# Mutating a two-helix minibinder against a Flavobacteriaceae lipoprotein

Target lipoprotein: MKYKIAVFLLLILVLQSCQNQDEKRQAENAKEAKKNEKIFNNINKAWIFIDEPINEISEQNVRAWTEWRDFMKEIGDKPRKTIGAFQKKSTAISKKAMALNNNIPAEFNLPQIRSRISILITKVRMLDLFIHLSKIPDDKVAFLIGEINKELVSLERQMDKIVEKNKIPKEEGEEDFLKMLDTTRAIPSSSAPLSPIQNIDQNAPKVE

Starting binder, 68 residues: SLEEELDRNIKFLQELNERLDKLKQELKSVKPGNKKKKKEIEKKIMKIVEVIPELMEKMESILERLES

Here is the predicted structure of the unmutated complex.
């Protein structure tokens, strides 16, 4: 009688021990899944890119620039359902961003544009980097998406401004050039329009 | 000139990105379960990443001066 009760109590203790370890594992798994759900929700909420040209002139400026159009198409295709989908998309976006250094239209191949391209590429690469970290900093991912959008707009506006400057009528541009020659300070021209002079920078003194 | 300073900063950004690429490849080759090595590489990555915002702010400042 007593030994049967003791064996029964021992079996109950063994069964409770197995359940306690399973419950601890299930609680830890549930905590991790809830953390990952929060990360996904924050990234998904923040994943909004300005993937269309800001105006008709901006669309015209990039029409022949295949790498820009491919990049913009890539960022506009929002992934679904999982952190893994965002990670894969970030890698694809990063590859297309790095291609932006290729075939920059000649009228936009200026230090200001190259600098903004480099900043854009860097922000996109940081997005790809952060979203792949062991502990994803979703607040930094969200911040970078906003920063990428600001850089996209700044780049498009800078190109618009370059085109507007190049539209100066021939007679007005010719008058402006003649006014420059009338000053005591003359800048040699390399037959370029009245936009920033790129060839003069190539001849600048070497700095160590 | 401000334009020469921008070109130097572009080159420096490019060098930082190349260093990050090497570390990302190292991270991919780490054996699953080697959390110590993973954490070590990620720490090196974050040291480089911490330099980038200051450099980009410097470039933005130069760009604003060219615009004015």
């Amino acid at each position: 009688m007593k030994y049967k009760i003791a064996v029964f109590l021992l079996l109950i203790l063994v069964l409770q021990s197995c359940q306690n370890q399973d419950e601890k594992r299930q609680a830890e798994n549930a905590k991790e899944a809830k953390k990952n759900e929060k990360i996904f929700n924050n990234i998904n909420k923040a994943w909004i890119f300005i993937d269309e040209p800001i105006n008709e002139i901006s669309e015209q400026n990039v029409r022949a620039w295949t790498e820009w159009r491919d990049f913009m198409k890539e960022i506009g295709d929002k992934p679904r359902k999982t952190i893994g989908a965002f990670q894969k998309k970030s890698t694809a976006i990063s590859k297309k961003a790095m291609a932006l250094n290729n075939n920059i239209p000649a009228e936009f191949n200026l230090p200001q544009i190259r600098s903004r391209i480099s900043i854009l590429i860097t922000k996109v690469r940081m997005l790809d980097l952060f979203i792949h970290l062991s502990k994803i900093p979703d607040d930094k991912v969200a911040f970078l998406i906003g920063e990428i959008n600001k850089e996209l707009v700044s780049l498009e506006r800078q190109m618009d401004k370059i085109v507007e400057k190049n539209k100066i009528p021939k007679e007005e541009g010719e008058e402006d050039f003649l006014k420059m020659l009338d000053t005591t300070r003359a800048i040699p021209s390399s037959s370029a329009p009245l936009s920033p002079i790129q060839n003069i920078d190539q001849n600048a003194p070497k700095v160590e | 000139s401000l334009e020469e300073e921008l070109d130097r900063n572009i080159k420096f950004l490019q060098e930082l990105n190349e260093r990050l690429d090497k570390l990302k490849q190292e991270l991919k080759s780490v054996k699953p379960g080697n959390k110590k090595k993973k954490k070590e590489i990620e720490k090196k990555i974050m040291k480089i990443v911490e330099v980038i915002p200051e450099l980009m702010e410097k470039m933005e400042s130069i760009l604003e001066r060219l615009e004015s």

The site is a largely helical surface running from target P111 to F130, together with loop residues L133 and S134 and the helical residues E151 and Q158. It mixes nonpolar side chains such as I119, M126 and L129 with charged ones such as R114, R116 and R125. The binder lays both of its helices against it.

All structures and binding outcomes here are a model's predictions, and none has been measured. Each mutant is made from, and compared with, the baseline, meaning the best design so far. Mutations always refer to binder residues.

## The helical face and its edges

Q: What do L13→Q and M59→W do?

A: Predicted binding is greatly reduced. In helix 1, Q13 trades leucine's packing on target S118 and T122 for a hydrogen bond to T122. In helix 2, W59 keeps methionine's contacts with target S115 and I119, hydrogen-bonds to S115 and reaches R116. The binder shifts, and its D7 and I10 leave target R114. Added bulk or lost nonpolar packing could be responsible.

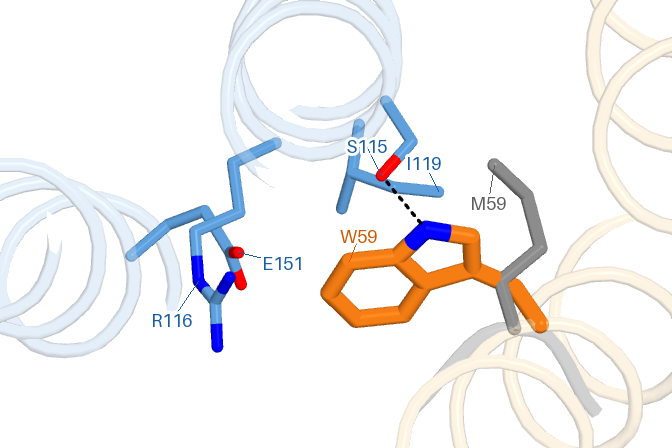
M59→W beside target S115, R116, I119 and E151, with the old side chain gray, the new one orange and target residues blue. Here and below, any dashes link polar atoms that lie close in one sampled model; a bond that most other predictions lack is treated as absent in the text.

Q: How does K24→D with L66→K fare?

A: Predicted binding is essentially unchanged. D24, in helix 1, gives up the salt bridge to target D128 but still rests on L129. K66, in helix 2, only grazes target Q112, where leucine packs. Neither lost interaction appears essential.

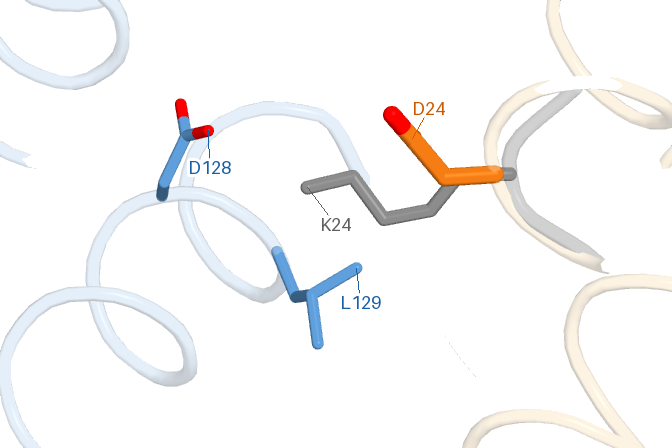
K24→D with target D128 and L129.

Q: What if two helix 2 glutamates are shortened, E42→D and E60→D?

A: The mutant ranks worse. Binder E42 packs against target L133 and hydrogen-bonds to the side chain and backbone of S134, while D42 makes no lasting contact. D60 loses the salt bridge to target R116 yet stays near the like-charged E151. Shorter reach may matter at either position.

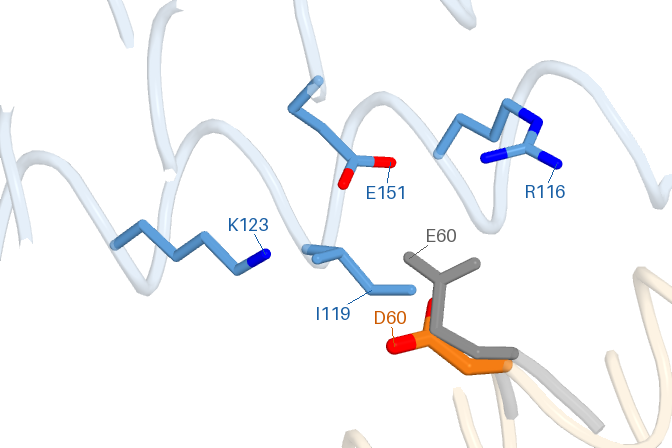
E60→D with target R116, I119, K123 and E151.

Q: What follows from K24→V and E67→G?

A: The pair is predicted to be tolerated, and the baseline stays. V24 loses the bridge to target D128 and scarcely meets L129. G67, near the binder's C-terminus, leaves target Q158 and just brushes K161. Both positions seem peripheral.

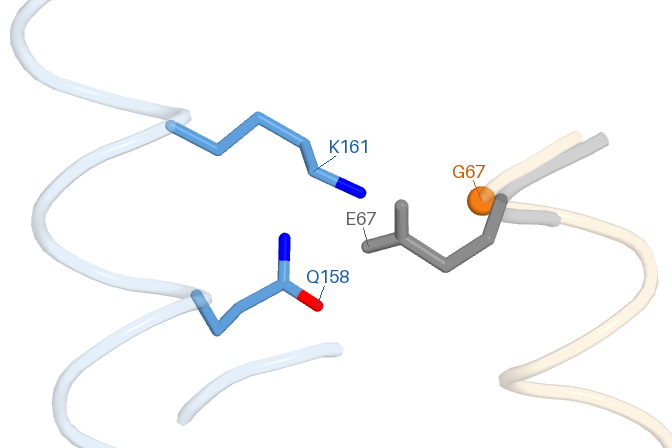
E67→G with target Q158 and K161.

Q: And D7→Y with E67→K?

A: This combination is computed to be unfavorable. Y7 replaces a salt bridge to target R114 with a glancing contact, and K67 leaves Q158 without finding another partner. Removing acids near an arginine-rich patch is a plausible cause.

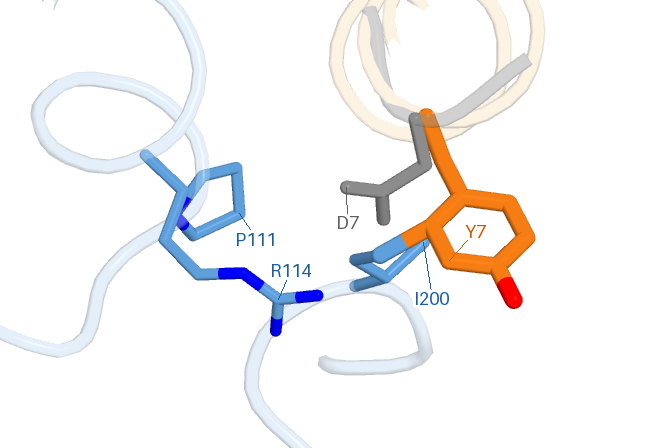
D7→Y with target P111, R114 and I200.

## Packing and polar contacts around target T122

Q: What happens with M56→I and L66→V?

A: Predicted binding is improved, and both mutations enter the baseline. I56 keeps its packing on target I119 and K123 but no longer touches T122, while V66 stays against Q112. Binder E60 switches its salt bridge from target R116 to K123, and binder E67 gains contact with Q112. The compact, branched side chains may seat helix 2 better, though neither is tested alone.

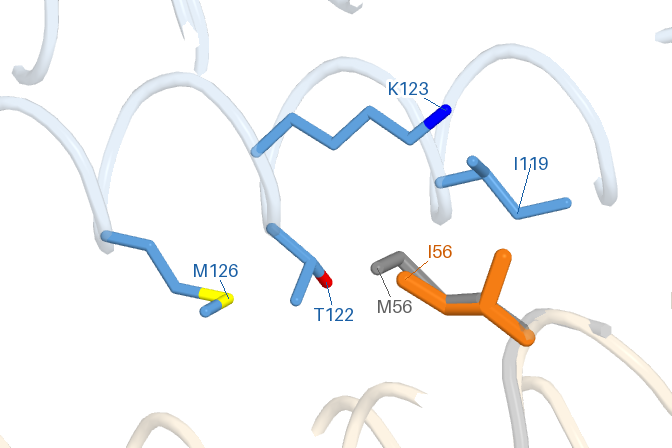
M56→I with target I119, T122, K123 and M126.

Q: How do N17→L and S61→P compare with the baseline?

A: They rank about level with it. L17 packs on target T122 and R125, where asparagine forms hydrogen bonds, so nonpolar contact may substitute. Position 61 has no steady hold on the target as either serine or proline.

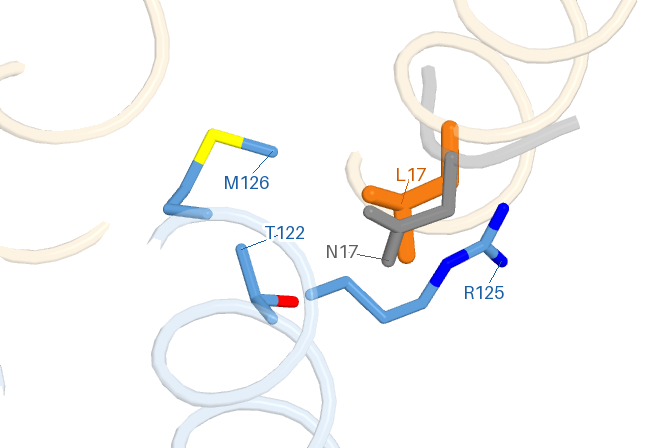
N17→L with target T122, R125 and M126.

Q: What comes of R8→Q, I52→Q and E60→K together?

A: Predicted binding hardly moves. Position 8 stays off the target, and Q52 packs on target T122 and M126 as isoleucine does. K60 touches target I119 and swaps electrostatic partners, bridging to E151 while facing the like charge of K123. Gains and losses could be cancelling.

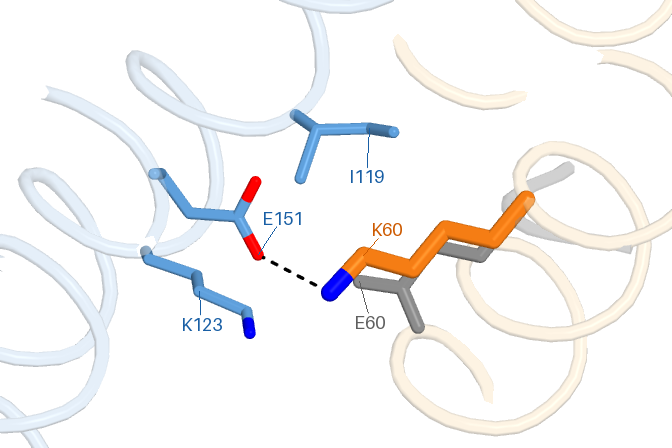
E60→K with target I119, K123 and E151.

## The target loop and the charged patches

Q: What is the effect of K24→M, E42→D and E67→D?

A: They are predicted to diminish binding. M24 exchanges the bridge to target D128 for packing on L129, and D42 lets go of the L133–S134 loop. D67 holds a salt bridge to target R116, as the baseline's E67 does, but loses Q112 and Q158. Since other changes at 24 and 67 are tolerated, the loop is the likelier cause.

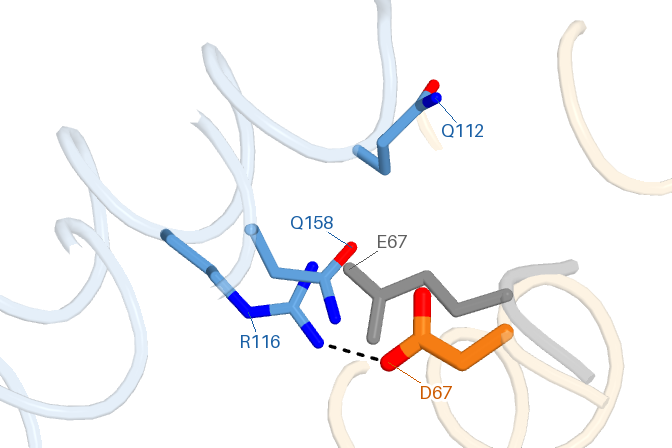
E67→D with target Q112, R116 and Q158.

Q: What about E3→I, E42→D and V49→A?

A: Predicted binding stays about the same. I3 and A49 preserve packing on target P111 and F130, respectively. Here D42 does reach the loop, packing on target L133 and S134 and hydrogen-bonding to the backbone of S134 and K135, although binder D7 and I10 lose R114. The smaller A49 may let this end settle closer, which suggests that loop contact matters more than glutamate itself.

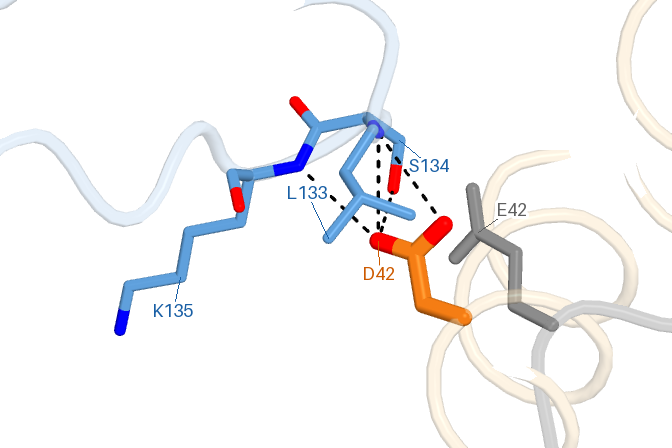
E42→D with target L133, S134 and K135.

Q: How does the set D7→E, E60→K and L63→I rank?

A: It ranks better and becomes the baseline, carrying all three mutations forward. E7 maintains the salt bridge to target R114. K60 turns repulsion from target E151 into a salt bridge, at the price of lying near K123. I63 packs on target S115 and R116 but releases Q112, which binder L6 now touches. E60→K brings no net gain in its earlier combination, so it cannot simply be given the credit.

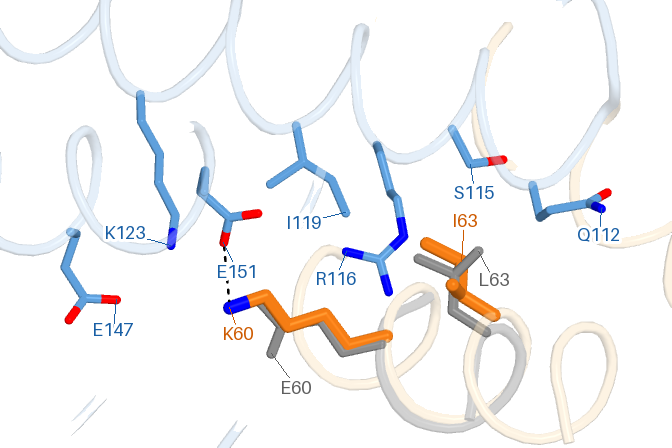
L63→I and E60→K with target Q112, S115, R116, I119, K123, E147 and E151.

Q: What do E7→R, D21→P and I63→M bring?

A: The trio is predicted to be damaging. R7 loses the bridge to target R114, and P21 merely packs on R125, where aspartate forms a salt bridge. M63 adds target Q112 to its contacts with S115 and R116. The lost charge pairs probably hurt, and proline may also distort helix 1.

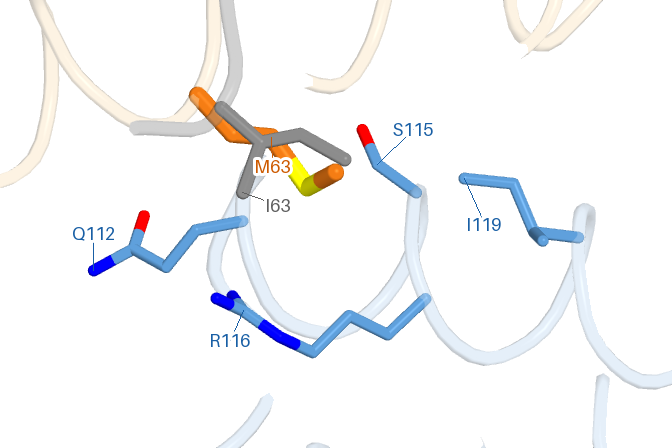
I63→M with target Q112, S115, R116 and I119.

Q: What if E42→D accompanies the reversal K60→E?

A: Predicted binding is reduced. D42 detaches from the target loop, while E60 replaces the salt bridge to target E151 with a like-charge encounter. Either could account for the drop.

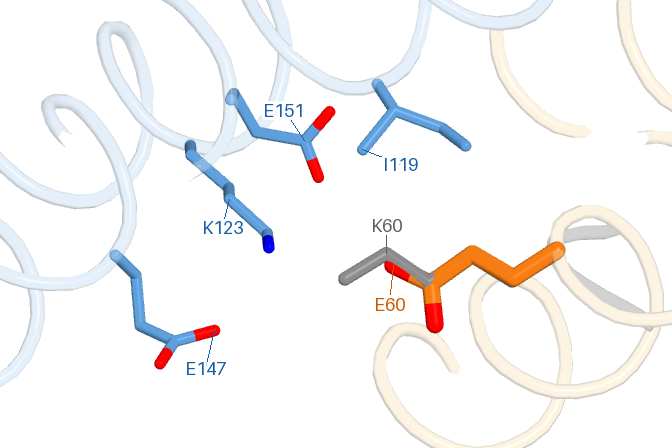
K60→E with target I119, K123, E147 and E151.

## The middle and ends of the interface

Q: Do L16→M and N17→Q make a difference?

A: The ranking is much the same. Neither residue at 16 engages the target steadily. Q17 still packs on target R125 and moves its hydrogen bond from T122 to R125, further suggesting that this position is adaptable.

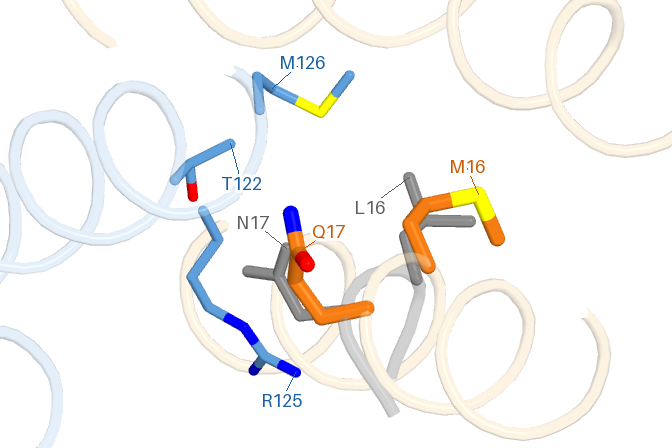
N17→Q and L16→M with target T122, R125 and M126.

Q: What results from I56→M with R65→I?

A: These are computed to be neutral. M56 regains target T122 alongside I119 and K123, and position 65 remains out of steady contact. Isoleucine at 56 therefore seems unnecessary in this background, and may not explain the earlier gain.

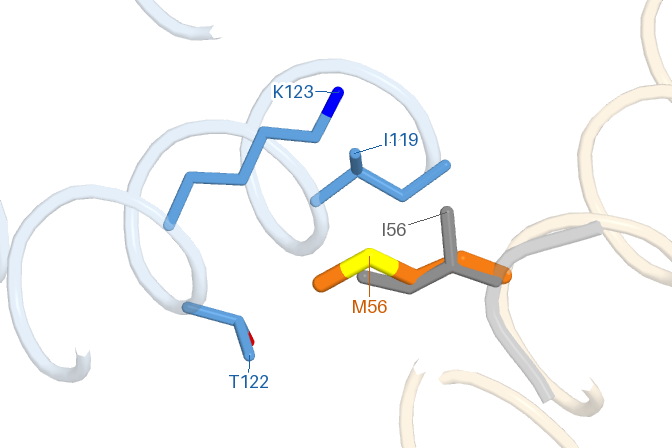
I56→M with target I119, T122 and K123.

Q: How do L6→K and E67→R turn out?

A: The mutant ranks far worse. Leucine packs on target P111 and Q112, whereas K6 only skims P111. R67 loses target Q112, Q158 and the salt bridge to R116. Binder E3, L13 and M59 also shed contacts. Two new positive charges near target R114 and R116 may push this end away.

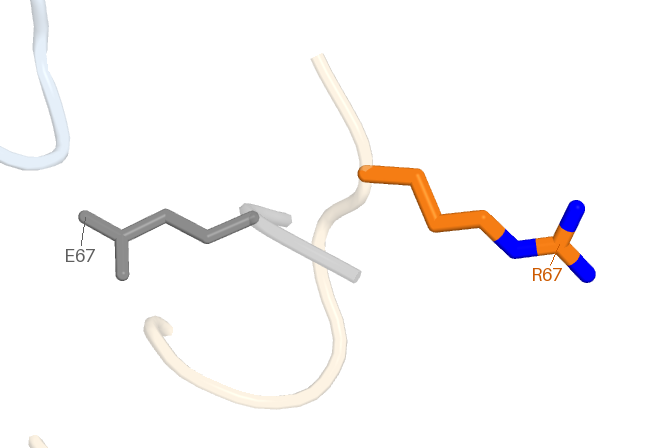
E67→R, shown with the old binder laid onto the new pose and no target residue close enough to draw.

Q: What happens with E42→K and I45→Y?

A: The pair is computed to be unfavorable. K42 loses the hydrogen bonds and makes only faint contact with target S134. Y45 packs on target L129 as isoleucine does, but binder L20 and M46 lose L129 and F130, respectively. Loss of the loop, crowding by tyrosine, or both may be to blame.

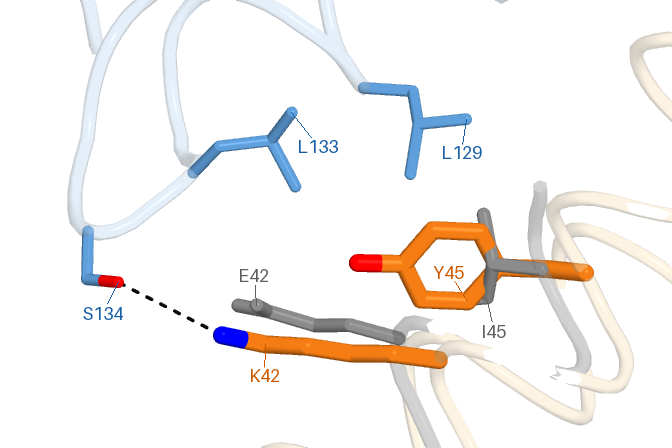
E42→K and I45→Y with target L129, L133 and S134.

## What this target wants

The best design carries D7→E, M56→I, E60→K, L63→I and L66→V. It ranks better than the start, and its interface is predicted with confidence.

Final binder: SLEEELERNIKFLQELNERLDKLKQELKSVKPGNKKKKKEIEKKIMKIVEVIPELIEKMKSIIERVES

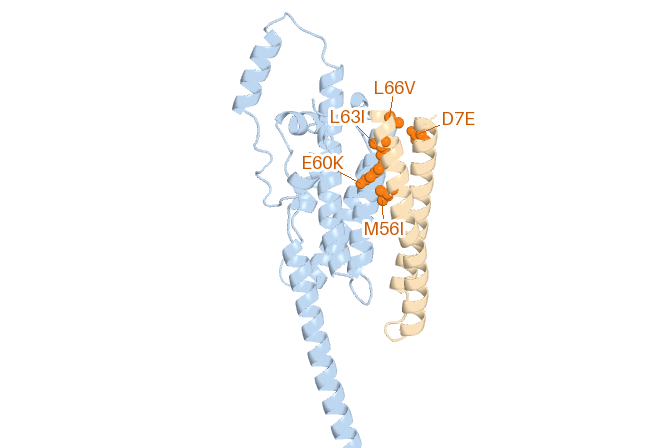
The final complex, with the target pale blue, the binder pale orange and side chains that differ from the start as orange spheres.

Because mutations are tested in groups, preferences at single positions are inferences. The predictions favor a strip of medium-sized nonpolar side chains along target P111 to F130, supplied by binder L6, I10, L13, I45, I56, M59 and I63. Around it they favor acids at binder 7, 21 and 67, facing target R114, R125 and R116, and lysine at 60, facing E151. Position 42 should hydrogen-bond to the S134 loop, which glutamate does more reliably than aspartate. Positions 17 and 24 accept varied chemistry.

The predictions argue against positive charges at binder 6, 7, 42 or 67, proline at 21, and glutamine at 13 combined with tryptophan at 59.